# Side-chain changes in a minibinder against CG2811

The target was the putative gamma-glutamylcyclotransferase CG2811 of Drosophila melanogaster.

Target sequence: MAEKLRMAARVFVYGTLKRGEPNHHWLTKKENGQARFLGRGKTETKFPLVVGTRYNIPFLLARPGEGNHIEGEVYEVDETMLSKLDILEDYPDYYDREQQTILMEQNETIQCWLYLIRNFPDKMLAKELLISYHNTPERPYNEKSVRTVSARDDLSY

Starting binder sequence: MEPAPSADDFTFEELVELLEDLERFFGFPSKRGKRIFRKMQSMERNGTLTPEEEKELKQEIYDYFFGRI

All structures and binding outcomes described here were computed, and none was tested experimentally.

## Helices 1 and 3

The first design combined F26Y in helix 1 with Y62Q in helix 3 and was predicted to be a worse binder than its parent, the starting sequence, which was retained. Both changes made aromatic positions more polar, but neither binder could be placed reliably on the target, so no contact explained the result.

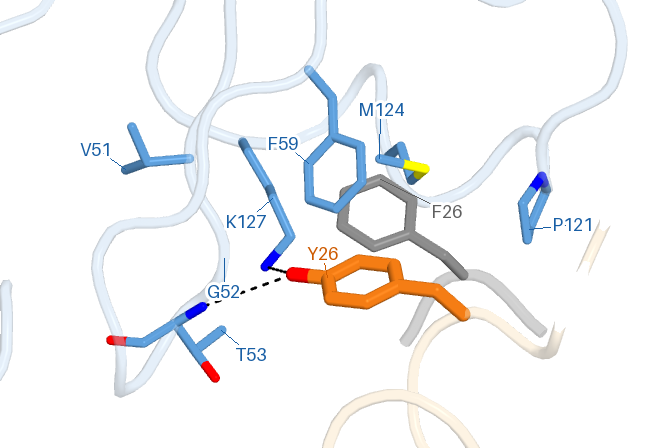
F26Y near target Phe59, Pro121 and Met124, with the parent overlaid on the new pose (old side chain gray, new one orange, target residues blue). Only one of the repeated predictions is pictured each time, with dashes for its possible hydrogen bonds; only those that persist from model to model count as bonds in the text.

With F10M in the N-terminal loop and E17T and F26K in helix 1, the binder was expected to hold the target more loosely, and the changes were dropped. Losing two aromatic rings may have cost hydrophobic packing, although the binding mode remained uncertain.

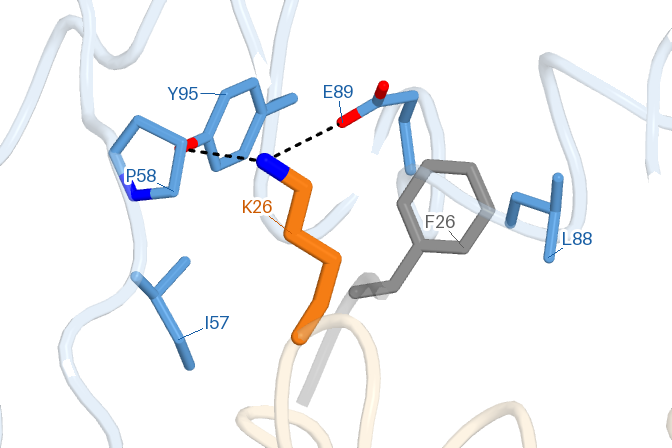
F26K near target Ile57, Leu88 and Glu89, with the parent overlaid on the new pose.

Introduced together, M1Q, D21E and D63N were a slight improvement for predicted binding, and this design became the parent. A defined pose emerged, with Glu21 in helix 1 against target Ala151 and Arg152, and Asn63 in helix 3 against target Trp26. The binder's N-terminal Gln1 made no lasting contact. Glutamate's longer reach or the removal of a charge beside tryptophan could have helped.

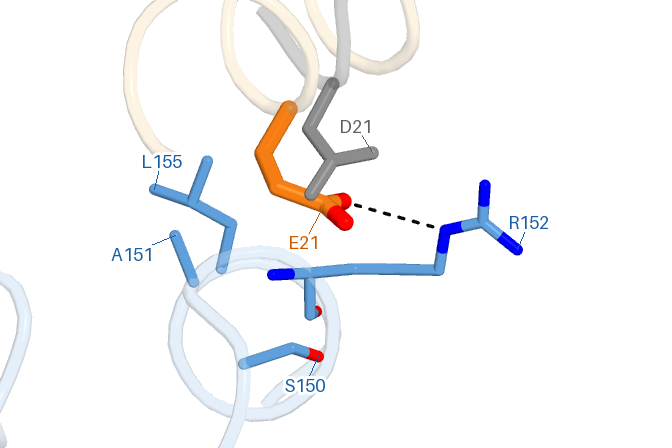
D21E beside target Ala151 and Arg152.

The P3K, F25L and F65Y design was modeled as a better binder than the parent and replaced it. In helix 3, Phe65 had rested on target Ile57; Tyr65 kept that contact, reached target Thr53 and Tyr55, and hydrogen-bonded to Thr53. In helix 1, Leu25 only grazed target Pro121, Lys123 and Met124, where Phe25 had packed, while binder Leu18 and Glu21 gained contacts with target Arg54. Loop position 3 stayed free. The added hydroxyl was a plausible contributor, though it was never tested alone.

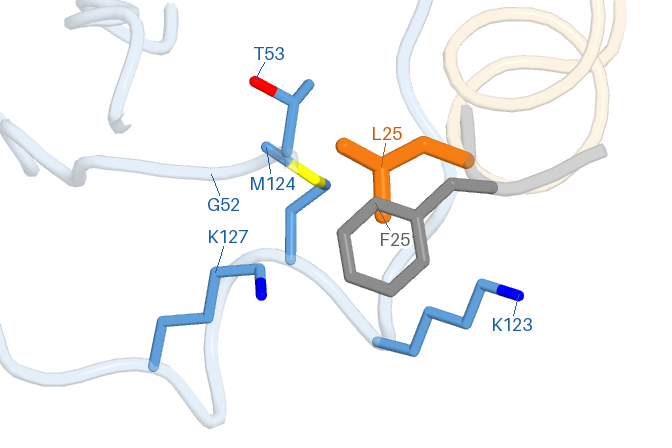
F25L near target Thr53, Lys123 and Met124, with the parent overlaid on the new pose.

With L22F, F26V and Y64N, the binder was predicted to bind much like the parent, which stayed in place. Leu22 had brushed target Thr53 and Tyr94, whereas Phe22 packed against these and against Ile57 and Phe59. Binder Val26 kept target Phe59 and Ile117 and added Tyr94, but lost Phe120, Pro121 and Met124. In helix 3, Asn64 gave up the tyrosine's packing against target Asp90 and Tyr94. Added bulk at one site may have offset losses at the others.

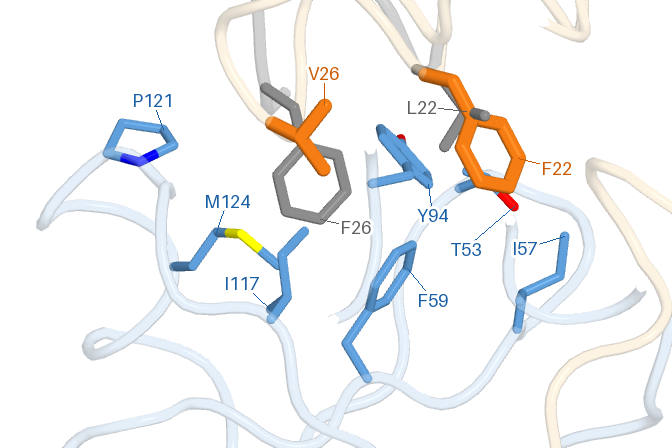
F26V and L22F among target Ile57, Phe59, Tyr94 and Ile117.

## The terminal loops and the patch around target Phe59

A4P and G67V together improved computed binding and were carried forward. In the binder's C-terminal loop, Gly67 had only skimmed the target, whereas Val67 nestled against target Asn23, Trp26 and Leu88, and binder Ile69 gained contact with target Leu85. In the N-terminal loop, Pro4 met target His25, where alanine had found no stable partner. Valine probably supplied missing nonpolar surface, and either change could have stiffened its loop.

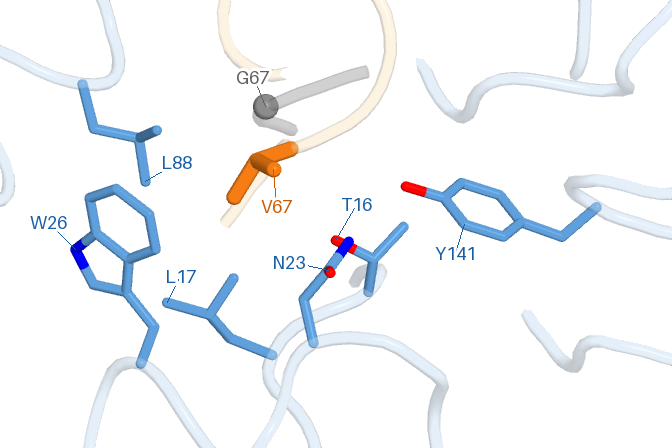
G67V beside target Asn23, Trp26 and Leu88.

The F26M and P29A design was predicted to be about as good a binder as the parent and was not adopted. Met26 retained the ring's contacts with target Phe59, Phe120, Pro121 and Met124 but lost Tyr94 and Ile117. In the following binder loop, Ala29 lost the proline's packing against target Tyr94. A flexible hydrophobic side chain apparently served this largely nonpolar patch adequately.

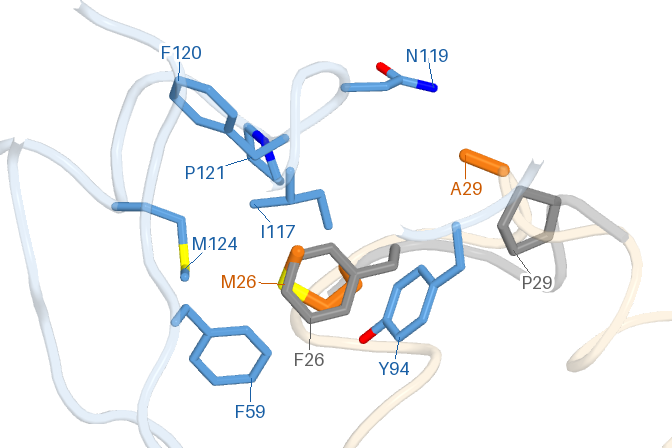
F26M and P29A near target Phe59, Tyr94, Phe120 and Met124.

With D9Y and R68L, one in each terminal loop, modeled binding was looser, and the parent was kept. Arg68 had formed a salt bridge with target Glu89 and a hydrogen bond to the backbone of target Leu88. Leucine lost both, although it preserved the main-chain bonds to target Thr16 and lay against Ile57, Phe59 and Tyr95. Binder Tyr9 exchanged a backbone hydrogen bond to target Lys144 for packing against Arg139. The new packing seemed a poor substitute for the polar interactions.

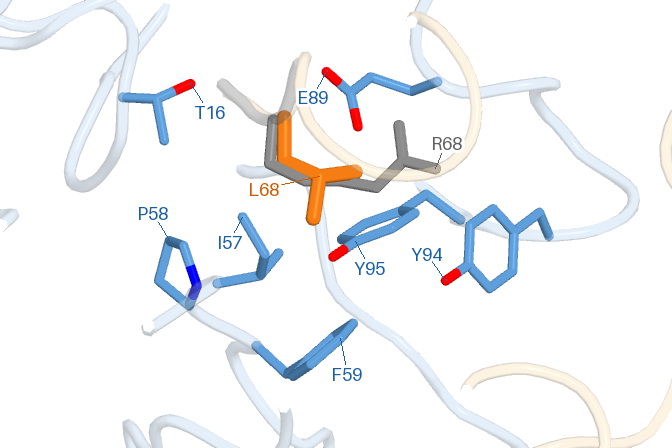
R68L among target Thr16, Ile57, Glu89 and Tyr95.

Introduced into the parent, F10Y, R24Q and F26W were neutral for predicted binding and were set aside. Trp26 covered the same patch as phenylalanine and added a hydrogen bond to target Tyr94. Binder Tyr10 left target Tyr55 and hydrogen-bonded to Asn142, while position 24, previously free, lightly touched target Lys123. The added bonds may have done little more than replace bonds to water.

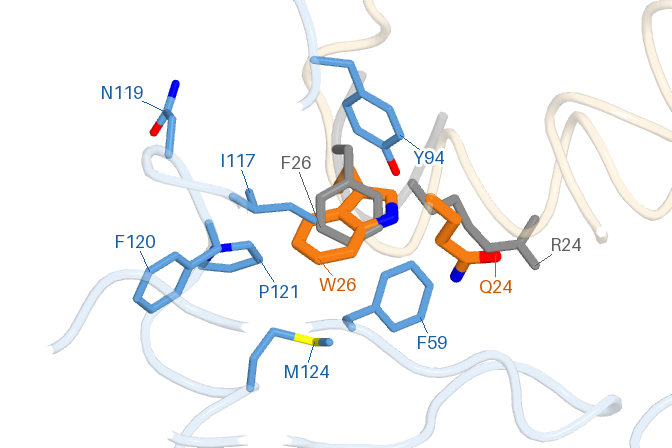
F26W and R24Q near target Phe59, Tyr94 and Met124.

## Helix 2 and the preceding loop

The F28H, K31P and E44L design was computed to be a better binder and became the parent. In helix 2, Pro31 packed against target Asp93, where lysine had made no persistent contact. Binder positions 28 in the loop and 44 in the helix remained unengaged. Nearby, binder Leu22 and Leu25 gained contact with target Phe59, while Phe26 lost target Tyr94 and Pro121. Proline often suits the start of a helix, so the gain may partly have reflected altered binder geometry.

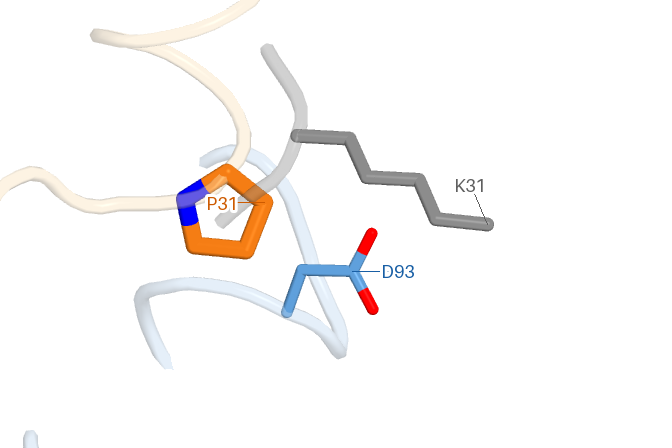
K31P beside target Asp93, with the parent overlaid on the new pose.

## The C-terminal loop and the helical face

With F37Q, Y62S and V67A, the binder was predicted to bind more loosely, and the parent was retained. Ala67 still met target Trp26 and Leu88 but lacked the valine's contact with Asn23. In helix 3, Ser62 lost the tyrosine's faint contact with that same asparagine. Position 37 in helix 2 had no stable target partner before or after. Either reduced interface packing or the loss of aromatic support within the binder could have been responsible.

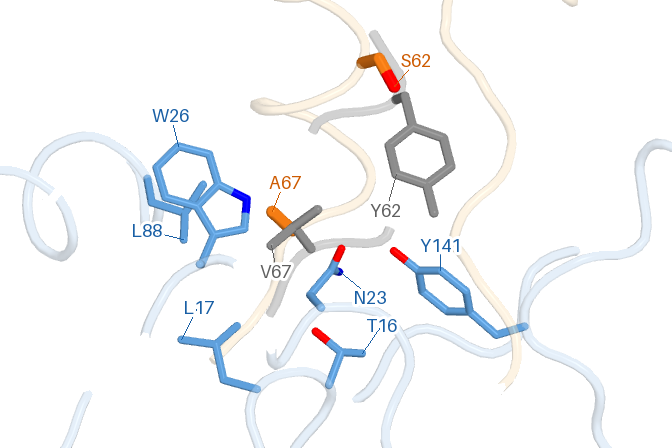
V67A and Y62S near target Asn23, Trp26 and Leu88.

V16K, F26L and I69L together were neutral for modeled binding and were not kept. At the binder's C terminus, Leu69 preserved the isoleucine's main-chain hydrogen bonds with target Tyr14, Gly15 and Glu89. It still packed against target Leu85 and Tyr115, trading Val13 and Tyr14 for Leu17. Binder Leu26 reached only target Tyr94 and Ile117, and position 16 in helix 1 stayed free. The conserved backbone bonding may explain why the terminal exchange was tolerated.

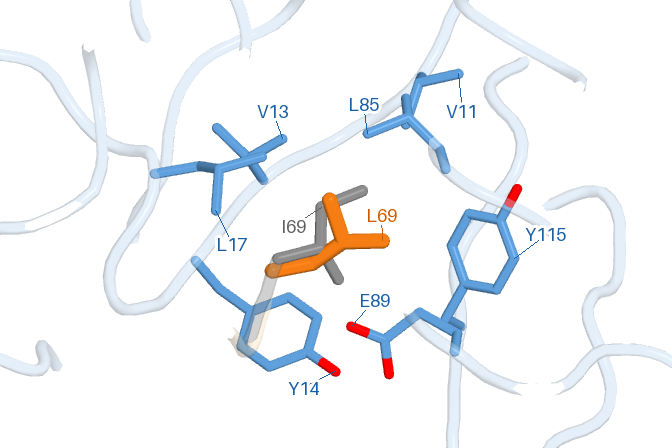
I69L among target Tyr14, Leu17, Leu85 and Tyr115.

The L18D, Y65L and V67W design was predicted to be a far worse binder than the parent and was discarded. Leu65 lost the tyrosine's hydrogen bond to target Thr53 and kept only a glancing contact with Ile57. Binder Asp18 replaced leucine's packing against target Arg54 with a salt bridge, while binder Glu21 lost its own salt bridge and hydrogen bond to that residue, suggesting competition. Binder Trp67 added target His25 to the valine's contacts, but this did not rescue the design.

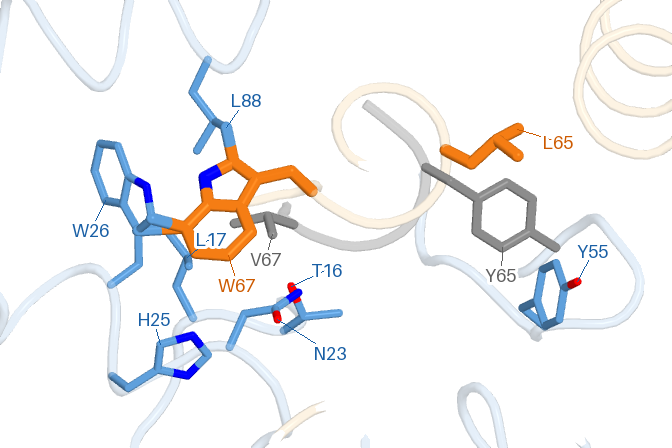
V67W and Y65L near target His25, Trp26, Tyr55 and Leu88.

With K3E, L25M and V67A, computed binding was far looser, and the parent again stood. The pose shifted, leaving binder Ala67 against target Leu88 alone. Met25 kept target Met124 but exchanged Gly52 and Phe59 for Pro121, and binder Glu21 lost its hydrogen bond to the backbone of target Arg54. Position 3 remained unengaged. Both designs containing V67A fared worse, which implicated the smaller side chain without isolating it.

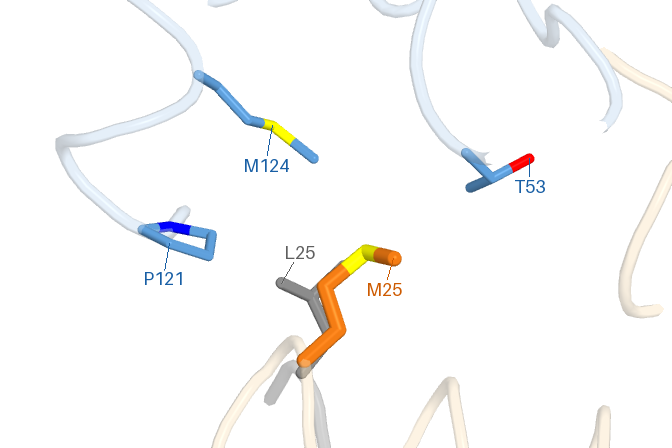
L25M near target Thr53, Pro121 and Met124, with the parent overlaid on the new pose.

## The interface as a whole

The best design carried M1Q, P3K, A4P, D21E, F25L, F28H, K31P, E44L, D63N, F65Y and G67V. It was predicted to bind far better than the starting sequence, and its interface was modeled with moderate confidence.

Final binder sequence: QEKPPSADDFTFEELVELLEELERLFGHPSPRGKRIFRKMQSMLRNGTLTPEEEKELKQEIYNYYFVRI

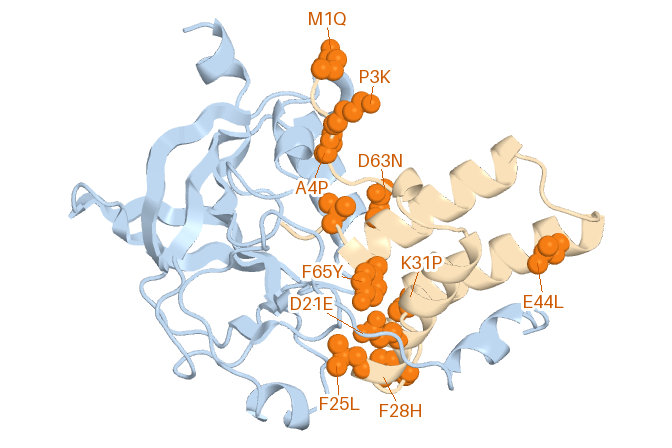
The final complex, with the target pale blue, the binder pale orange and side chains that differ from the start as orange spheres.

The predictions favored a C-terminal loop bonded through its backbone to target Tyr14 through Leu17. Within that loop, they favored valine at 67 against target Asn23, Trp26 and Leu88, arginine at 68 for both packing and hydrogen bonding, and a branched hydrophobic residue at 69.

On the helices, they favored Tyr65 against target Thr53, Tyr55 and Ile57, with nonpolar Leu18 and acidic Glu21 beside target Arg54. Hydrophobic binder residues at 22, 25 and 26 covered the patch around target Phe59, and Pro31 lay against target Asp93. Position 26 tolerated valine, leucine, methionine and tryptophan in place of phenylalanine.

The predictions disfavored designs with alanine at 67, leucine at 68, tyrosine or lysine at 26, or a nonaromatic polar residue at 62, as well as the combination of Asp18, Leu65 and Trp67. Because every design carried several changes, each preference for a single position remained an inference.